The starting design was a nanobody set against a pentapeptide repeat-containing protein from Emiliania huxleyi, with all three of its complementarity-determining regions (CDRs) reaching a patch made largely of target loops. Every structure and outcome here was computed by a prediction model, and none was measured.

Target sequence: ADLSGRNLEGVDFTGVNMDCANLDGTRLKGAKFVGASGDGATFRSADALGVDFREAALVGADFRGADLRNAIFEAAVVESSSFASAKLAGSNFNEAVLSGSDFRGATGMRTMALTGAV

Starting nanobody: QVQLVESGGGLVQAGDSLRLSCAASGLTLSSLHSGWFRQAPGREREFVASIGRLGIILYGTDSVKGRFAISRDNAKNTMYLQMNSLKPEDTAVYYCAADYRLLRSGGEAYWGQGTQVTVSS

This is the structural model for those sequences.
């Protein structure tokens, strides 16, 4: 699905399958993707402040340039994903699976929570 | 070796309850997304319920929500499906499954052998 550029603030995508969806440039503040599937989905340059991705499957997802400050990726699977140039201050990746993910140029990494991340 | 072993199936009357168990060995259920699927003859396998690594629970359809309850006992490494108010349309082979991704995302899953549930009118 192509949702690019849309205002999706506060929308609850809990459990939704959006594999390969285009969410580039979306406004996602406060949205929930708890338990959602988004393998191969793109969130390039999305405004995703405080977004809840707990237990989401996001393998090969593209977050380049996204604002992910305070986003919650606890126990998410984000293997082989790009966070290049993303803003990550205050984000929570505790227990997340991060193998093969790219963080080049990301900011705010000193304040990321990473307990038990792989 | 990884094993998931279902038990608790059987023949019951409409309105009855059953509790299915899925005992796991060779893996830790609390570290995975785990859940139940069912398959009636001639139909595709259907998602019933799941419980994730943080204990977040999802149900497949509104018809099972409120009648079925999934739970996990981490000390026993066992997952349960409590099925109340059973209907003939609940007749199926019930499978437990576990996966490090979401069970519905197409990740690698471990599957049990299945347990038959038959609900007569």
């Amino acid at each position: 699905a192509d949702l690019s550029g849309r205002n999706l603030e506060g929308v609850d995508f809990t459990g939704v399958n959006m594999d390969c969806a285009n969410l580039d440039g979306t406004r996602l503040k406060g949205a929930k993707f708890v338990g959602a599937s988004g393998d191969g989905a793109t969130f390039r340059s999305a405004d995703a402040l405080g977004v809840d991705f707990r237990e989401a499957a996001l393998v090969g997802a593209d977050f380049r340039g996204a604002d992910l400050r305070n986003a919650i990726f606890e126990a998410a699977v984000v293997e082989s994903s790009s966070f290049a140039s993303a803003k990550l201050a205050g984000s929570n990746f505790n227990e997340a699976v991060l193998s093969g993910s790219d963080f080049r140029g990301a900011t705010g990494m000193r304040t990321m929570a990473l307990t038990g991340a792989v | 070796q990884v094993q998931l072993v279902e038990s608790g199936g059987g023949l019951v009357q409409a309105g009855d309850s059953l509790r299915l168990s899925c005992a796991a060995s060779g893996l830790t259920l609390s570290s995975l997304h785990s859940g139940w699927f069912r398959q009636a003859p001639g139909r595709e396998r259907e998602f019933v319920a799941s419980i994730g690594r943080l204990g977040i629970i999802l149900y497949g359809t509104d018809s099972v929500k409120g009648r079925f309850a999934i739970s996990r006992d981490n000390a026993k490494n066992t997952m349960y499906l409590q099925m109340n108010s059973l209907k003939p349309e609940d007749t199926a082979v019930y499978y437990c499954a576990a996966d490090y991704r979401l069970l519905r995302s197409g990740g690698e899953a471990y599957w049990g052998q299945g347990t038959q549930v038959t609900v007569s009118s």

Residues are numbered sequentially along each chain, without an antibody numbering scheme. CDR1 and CDR2 gathered around the target's Glu55, which was touched by the binder's His33, Arg53, Leu54 and Ile56. In CDR3, Tyr100 and Arg101 reached the target's Glu79, with Arg101 also pairing with target Asp39. Binder Leu102 lay over a group of small side chains, and binder Arg104 hydrogen-bonded to the backbone of target Gly15. Each step mutated the best nanobody so far, called the parent sequence.

Step 1 changed tyrosine 100 to methionine and was predicted to impair binding. The tyrosine had rested against target Val77 and hydrogen-bonded to Glu79. Methionine, which has neither ring nor hydroxyl, found no lasting contact. The nanobody also shifted, rearranging other contacts, so the cost may have extended beyond the lost hydrogen bond. The mutation was dropped.

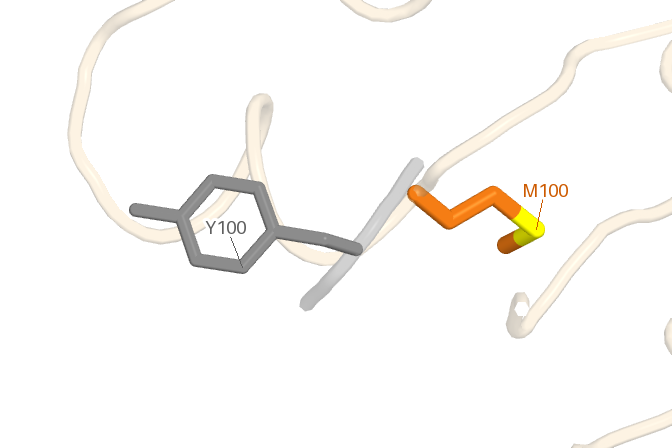
Tyrosine 100 (gray) to methionine (orange), with the old binder laid onto the new pose; target residues, blue in close-ups, are too distant to appear here. Throughout, dashed lines are the polar contacts of just the one model drawn; the description keeps to bonds found in a majority of the models.

Step 2, glycine 55 to lysine in CDR2, left predicted binding essentially unchanged. Both residues only grazed the target's Glu55, so putting a positive charge near this acid did not produce a salt bridge. Binder Arg101 picked up a contact with target Val77, but the parent sequence stayed as it was.

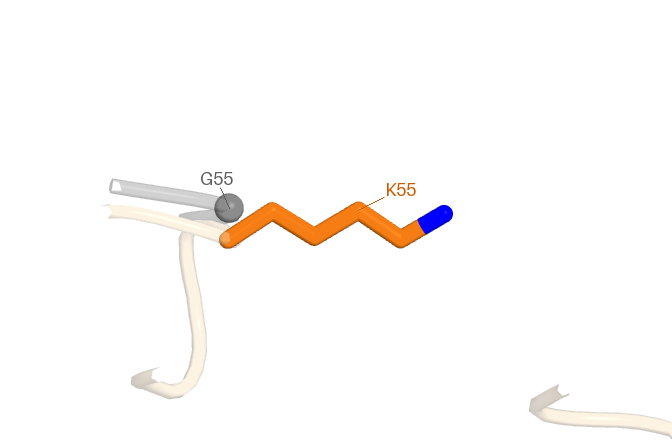
Glycine 55 to lysine, with no target residue near enough to be drawn.

In step 3, leucine 54 to proline had a strongly negative predicted effect. This CDR2 leucine had nestled among target Arg54, Glu55, Glu74 and Ala75, while its backbone hydrogen-bonded to Glu55. The variant could not be placed reliably on the target and was discarded. Proline has less reach, restricts the backbone and lacks an amide hydrogen, so both kinds of contact may have suffered.

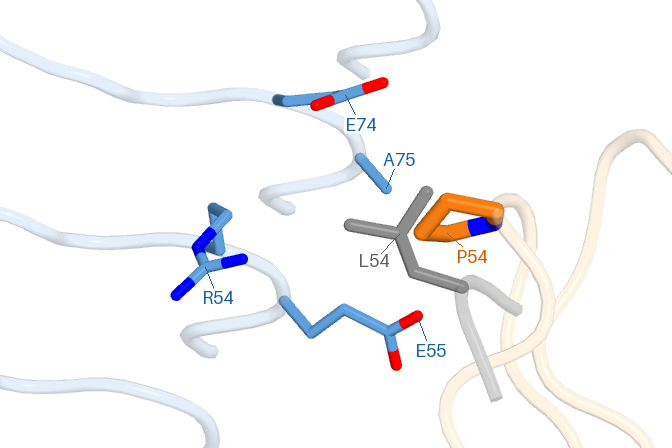
Leucine 54 to proline, beside target Arg54, Glu55, Glu74 and Ala75.

Step 4 combined leucine 54 to asparagine with arginine 101 to phenylalanine, and was predicted to impair binding severely. No dependable pose emerged. Asparagine put a polar amide where leucine had packed, and phenylalanine could not make arginine's salt bridges to target Asp39 and Glu79. Either could have been responsible, and neither was kept.

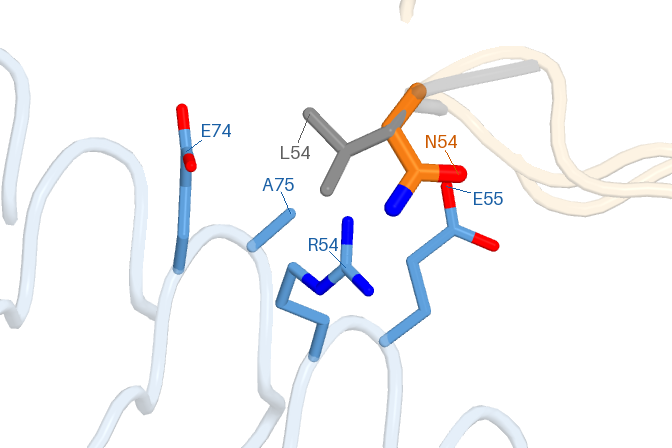
Leucine 54 to asparagine, laid onto the earlier pose near target Arg54, Glu55, Glu74 and Ala75.

For step 5, leucine 54 to alanine with isoleucine 56 to glycine, the predicted effect was also strongly negative. Binder Ile56 had leaned on target Val34 and Glu55, so the pair stripped two hydrophobic side chains from the contact surface of CDR2. That loss of packing may explain why the model could not settle on a placement. The parent sequence stood.

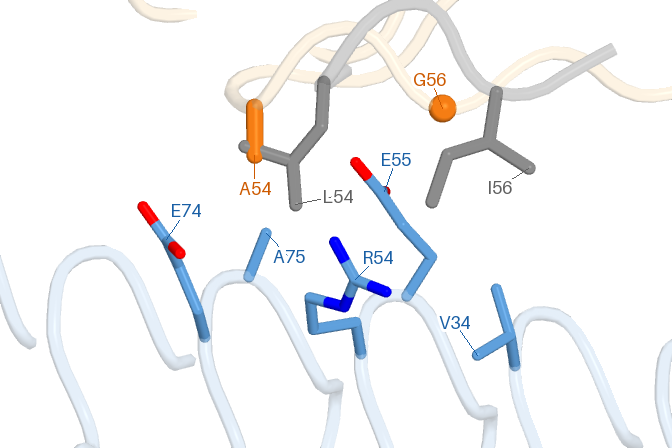
Leucine 54 to alanine and isoleucine 56 to glycine, with target Val34, Arg54, Glu55, Glu74 and Ala75.

Step 6 changed isoleucine 56 to leucine and arginine 104 to glutamine, which was predicted to impair binding greatly. The binding pose became uncertain, and the pair was rejected. Leucine branches differently and may have fitted less well against target Val34, while the shorter, neutral glutamine may have lost the hydrogen bond to target Gly15. Their effects could not be separated.

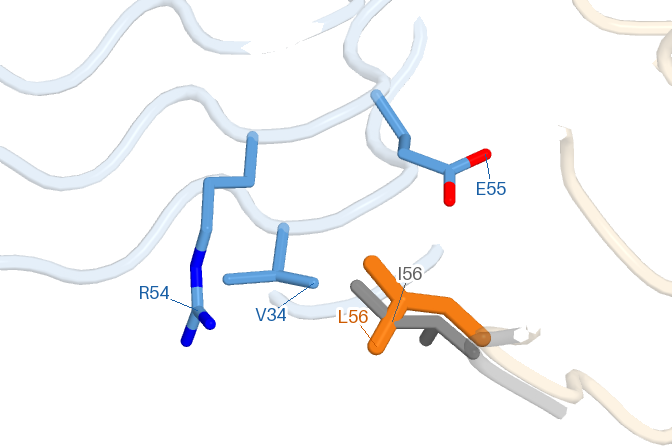
Isoleucine 56 to leucine, next to target Val34, Arg54 and Glu55.

Leucine 102 to proline and arginine 104 to tyrosine, in step 7, had a negative predicted effect. The leucine had covered target Gly35, Ala36, Ser37 and Ala57, and the arginine had bonded to Gly15. Proline might have bent CDR3, or the aromatic ring might have fitted poorly, but there was no trustworthy pose to check either idea against. Both were left behind.

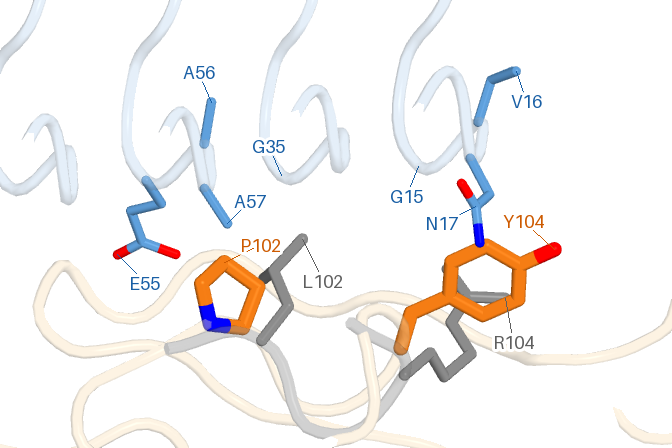
Leucine 102 to proline and arginine 104 to tyrosine, with target residues including Gly15, Gly35 and Ala57.

Step 8 paired glycine 52 to asparagine with tyrosine 100 to leucine, and the predicted effect was strongly negative. The glycine had only brushed target Glu55, though a side chain there could crowd CDR2. Leucine could not reproduce the tyrosine's hydrogen bond to target Glu79. The variant had no clear placement and was set aside.

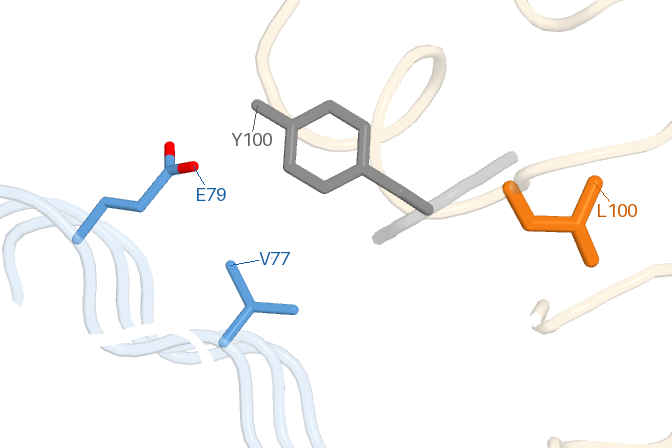
Tyrosine 100 to leucine, laid onto the earlier pose beside target Val77 and Glu79.

Step 9, tyrosine 100 to leucine with leucine 102 to proline, was predicted to impair binding sharply and was not retained. Two CDR3 residues that had pressed against the target changed at once, and the pose was again unresolved. Each mutation had now appeared in two unfavorable pairs, but neither had been tested alone.

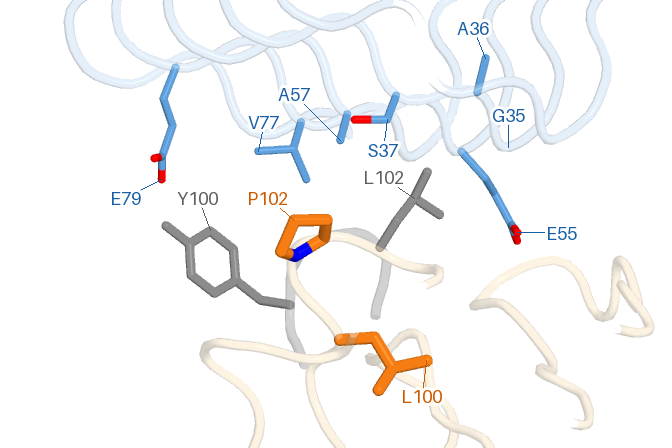
Tyrosine 100 to leucine and leucine 102 to proline, laid onto the earlier pose near target residues including Gly35, Ser37, Ala57, Val77 and Glu79.

Step 10 changed histidine 33 to arginine and arginine 101 to threonine, and was predicted to improve binding. Where histidine had simply touched target Glu55, the longer, positively charged arginine formed a salt bridge, and the backbone of binder Ile56 gained a hydrogen bond to the same glutamate. Threonine gave up the salt bridges to target Asp39 and Glu79 and the contact with Val59, settling against Ala57 and Val77, small nonpolar residues that plausibly suit its methyl group.

Binder Leu102 also lost touch with target Gly35 and Ser37, and binder Arg104 lost its bond to target Gly15. The gains apparently outweighed these losses, though neither mutation can be credited alone. Both entered the parent sequence.

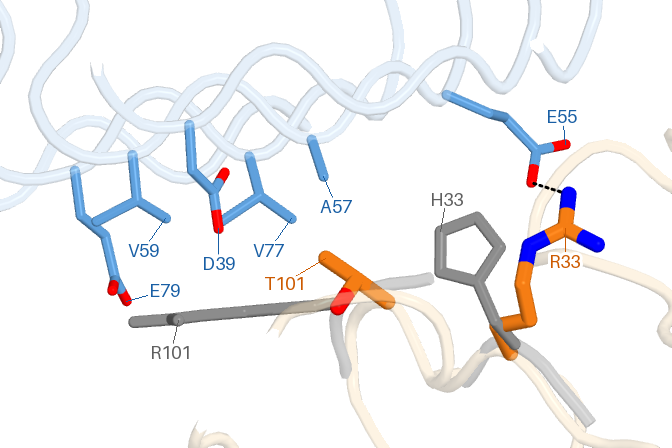
Histidine 33 to arginine and arginine 101 to threonine, with target Asp39, Glu55, Ala57, Val59, Val77 and Glu79.

In step 11, leucine 103 to lysine and arginine 104 to lysine had a positive predicted effect. The leucine had hardly reached target Gly35 and Ser37. Lys103 formed salt bridges with target Asp19 and Asp39, and both lay against and hydrogen-bonded to Ser37. A flexible chain ending in a positive charge is a natural partner for such an acidic patch.

Binder Lys104 restored the hydrogen bond to the backbone of target Gly15. In CDR2, Gly55 added a backbone hydrogen bond to target Glu55, and Leu58 met target Gly15. Any of these could have contributed, and the two mutations were carried forward together.

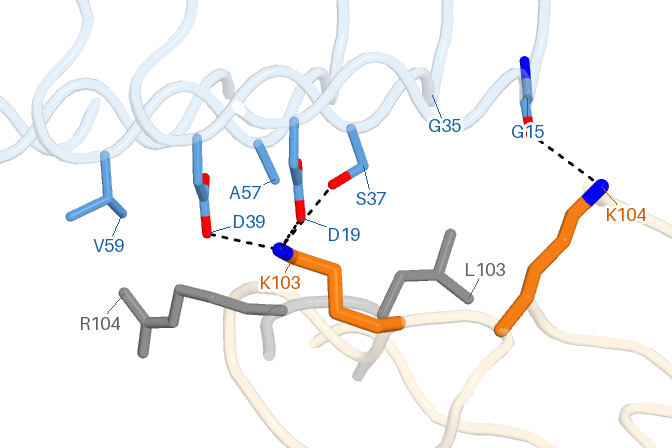
Leucine 103 to lysine and arginine 104 to lysine, with target residues including Gly15, Asp19, Ser37 and Asp39.

Step 12, glycine 52 to leucine with leucine 54 to glutamate, was predicted to impair binding severely and was discarded. No reliable pose remained. The new carboxylate may have been repelled by target Glu55 and Glu74, although neutral replacements had also fared badly, which suggests lost leucine packing as a shared cause. Added bulk at binder position 52 could also have mattered.

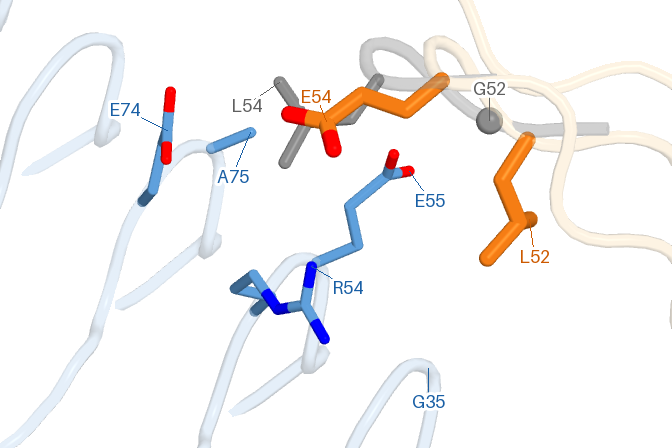
Glycine 52 to leucine and leucine 54 to glutamate, with target Gly35, Arg54, Glu55, Glu74 and Ala75.

Step 13 changed tyrosine 100 to isoleucine, with a negative predicted effect. In this parent sequence, the tyrosine lay against target Val77 and Val97 and no longer bonded to Glu79. Isoleucine held neither valine steadily, perhaps because it is shorter and branches close to the backbone. Binder Gly55, Thr101 and Lys103 also lost some contact, and tyrosine was retained.

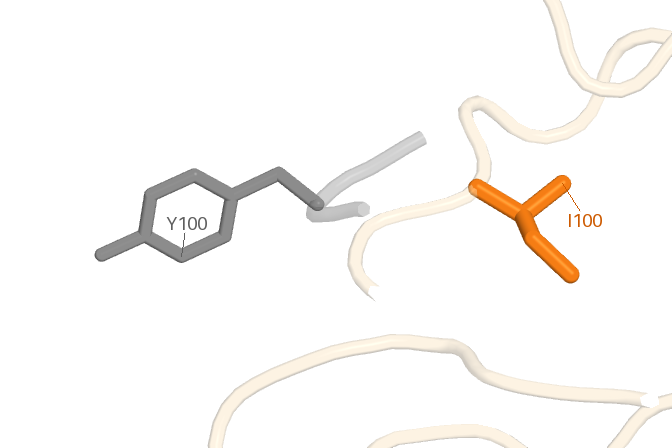
Tyrosine 100 to isoleucine, with the old binder laid onto the new pose and no target residue close enough to show.

Arginine 53 to asparagine and threonine 101 to isoleucine, in step 14, were predicted to impair binding greatly. The arginine had rested on target Ala75 and hydrogen-bonded to the backbones of Ala75 and Glu95. Asparagine kept only the backbone bond to target Glu55, and binder Gly55 and Lys103 lost contacts too. Since Ile101 still touched target Ala57 and Val77, the loss of arginine's reach seems the likelier cause, though it was not isolated. Neither mutation was kept.

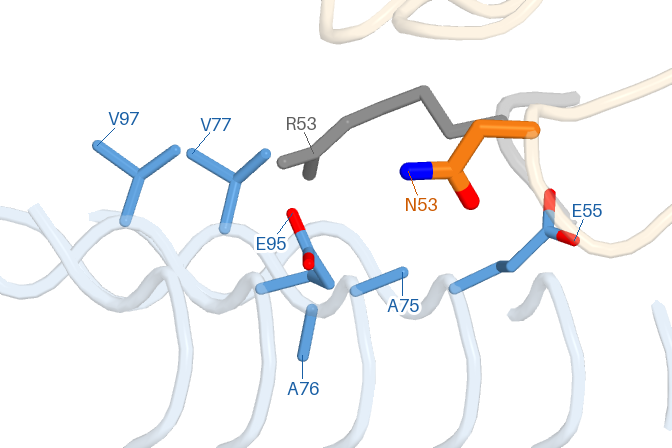
Arginine 53 to asparagine, with target residues including Glu55, Ala75 and Glu95.

For step 15, leucine 54 to arginine with leucine 58 to methionine, the predicted effect was strongly negative. The variant could not be positioned with confidence and was dropped. Despite the nearby target glutamates, a positive charge was no evident substitute for leucine, although methionine may also have disturbed binder Leu58's fit against target Gly15 and Gly35.

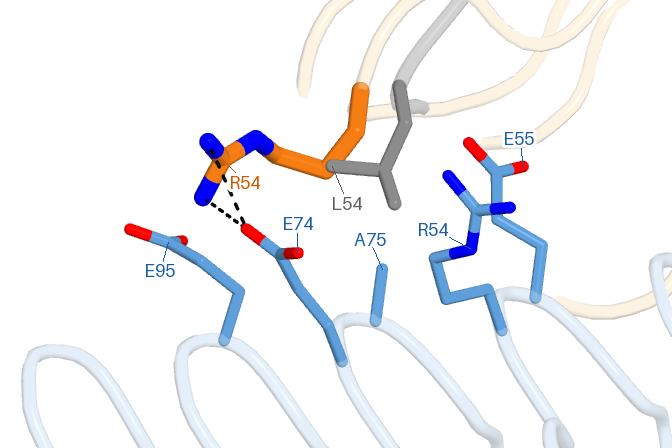
Leucine 54 to arginine, beside target Arg54, Glu55, Glu74, Ala75 and Glu95.

Step 16 changed tyrosine 100 to methionine and was predicted to improve binding, so it joined the parent sequence. Methionine kept the contact with target Val77 and lost that with Val97, which does not explain the gain. The same mutation had been unfavorable in step 1, where it removed a hydrogen bond to target Glu79. Here there was no such bond to lose, and the intervening mutations may have held the loop in place.

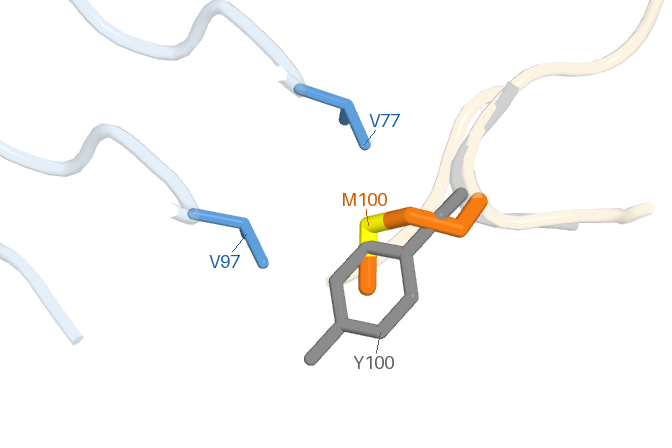
Tyrosine 100 to methionine, with target Val77 and Val97.

Step 17 combined glycine 52 to proline with threonine 101 to isoleucine, and had a strongly negative predicted effect. It gave no convincing pose and was rejected. Isoleucine had preserved the local contacts in step 14, so distortion of CDR2 by proline is a reasonable suspicion, but isoleucine was never shown to be harmless.

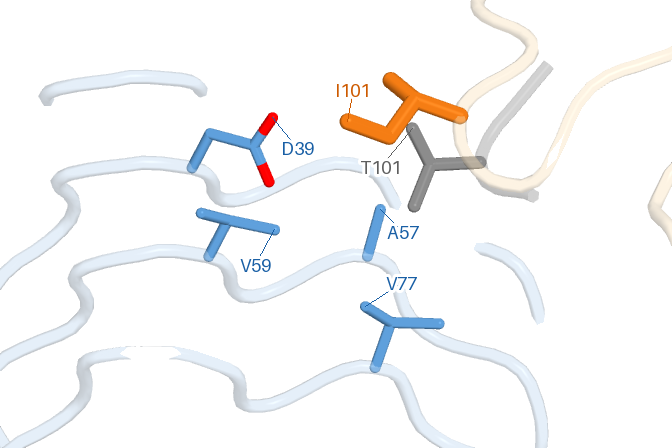
Threonine 101 to isoleucine, laid onto the earlier pose near target Asp39, Ala57, Val59 and Val77.

The best design was the one from step 16, with a confidently modelled interface and predicted binding far better than at the start. It carried histidine 33 to arginine, tyrosine 100 to methionine, arginine 101 to threonine, leucine 103 to lysine and arginine 104 to lysine.

Final nanobody: QVQLVESGGGLVQAGDSLRLSCAASGLTLSSLRSGWFRQAPGREREFVASIGRLGIILYGTDSVKGRFAISRDNAKNTMYLQMNSLKPEDTAVYYCAADMTLKKSGGEAYWGQGTQVTVSS

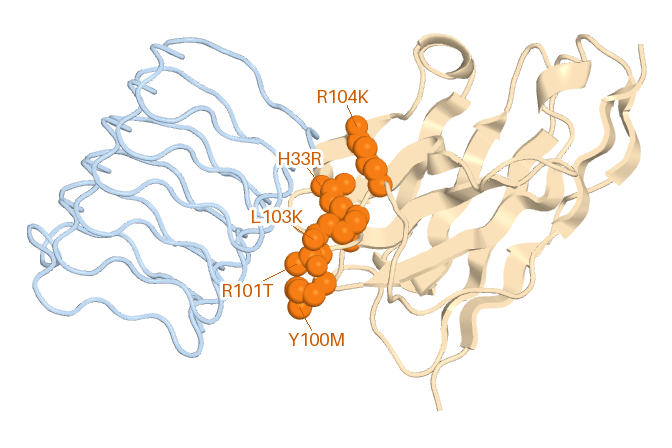
The whole final complex, with the target pale blue, the binder pale orange and the side chains that differ from the start as orange spheres.

Against this target, the predictions favor a binder that surrounds Glu55 with a salt bridge from Arg33 and backbone hydrogen bonds from CDR2 positions 53 to 56. On the binder's side, they favor a long hydrogen-bond donor, arginine, at 53 and hydrophobic packing from Leu54, Ile56 and Leu58. In CDR3, they favor lysine at 103 for the target's Asp19, Ser37 and Asp39, lysine at 104 for its Gly15 backbone, and a compact threonine at 101 against its Ala57 and Val77. Methionine at 100 was favored only with the other retained mutations present, while isoleucine there was not.

The predictions argue against replacing binder Leu54, shortening Arg53, adding a side chain at Gly52 or putting proline at 52, 54 or 102. Of these warnings, only proline at 54 was tested alone, and the rest come from paired mutations.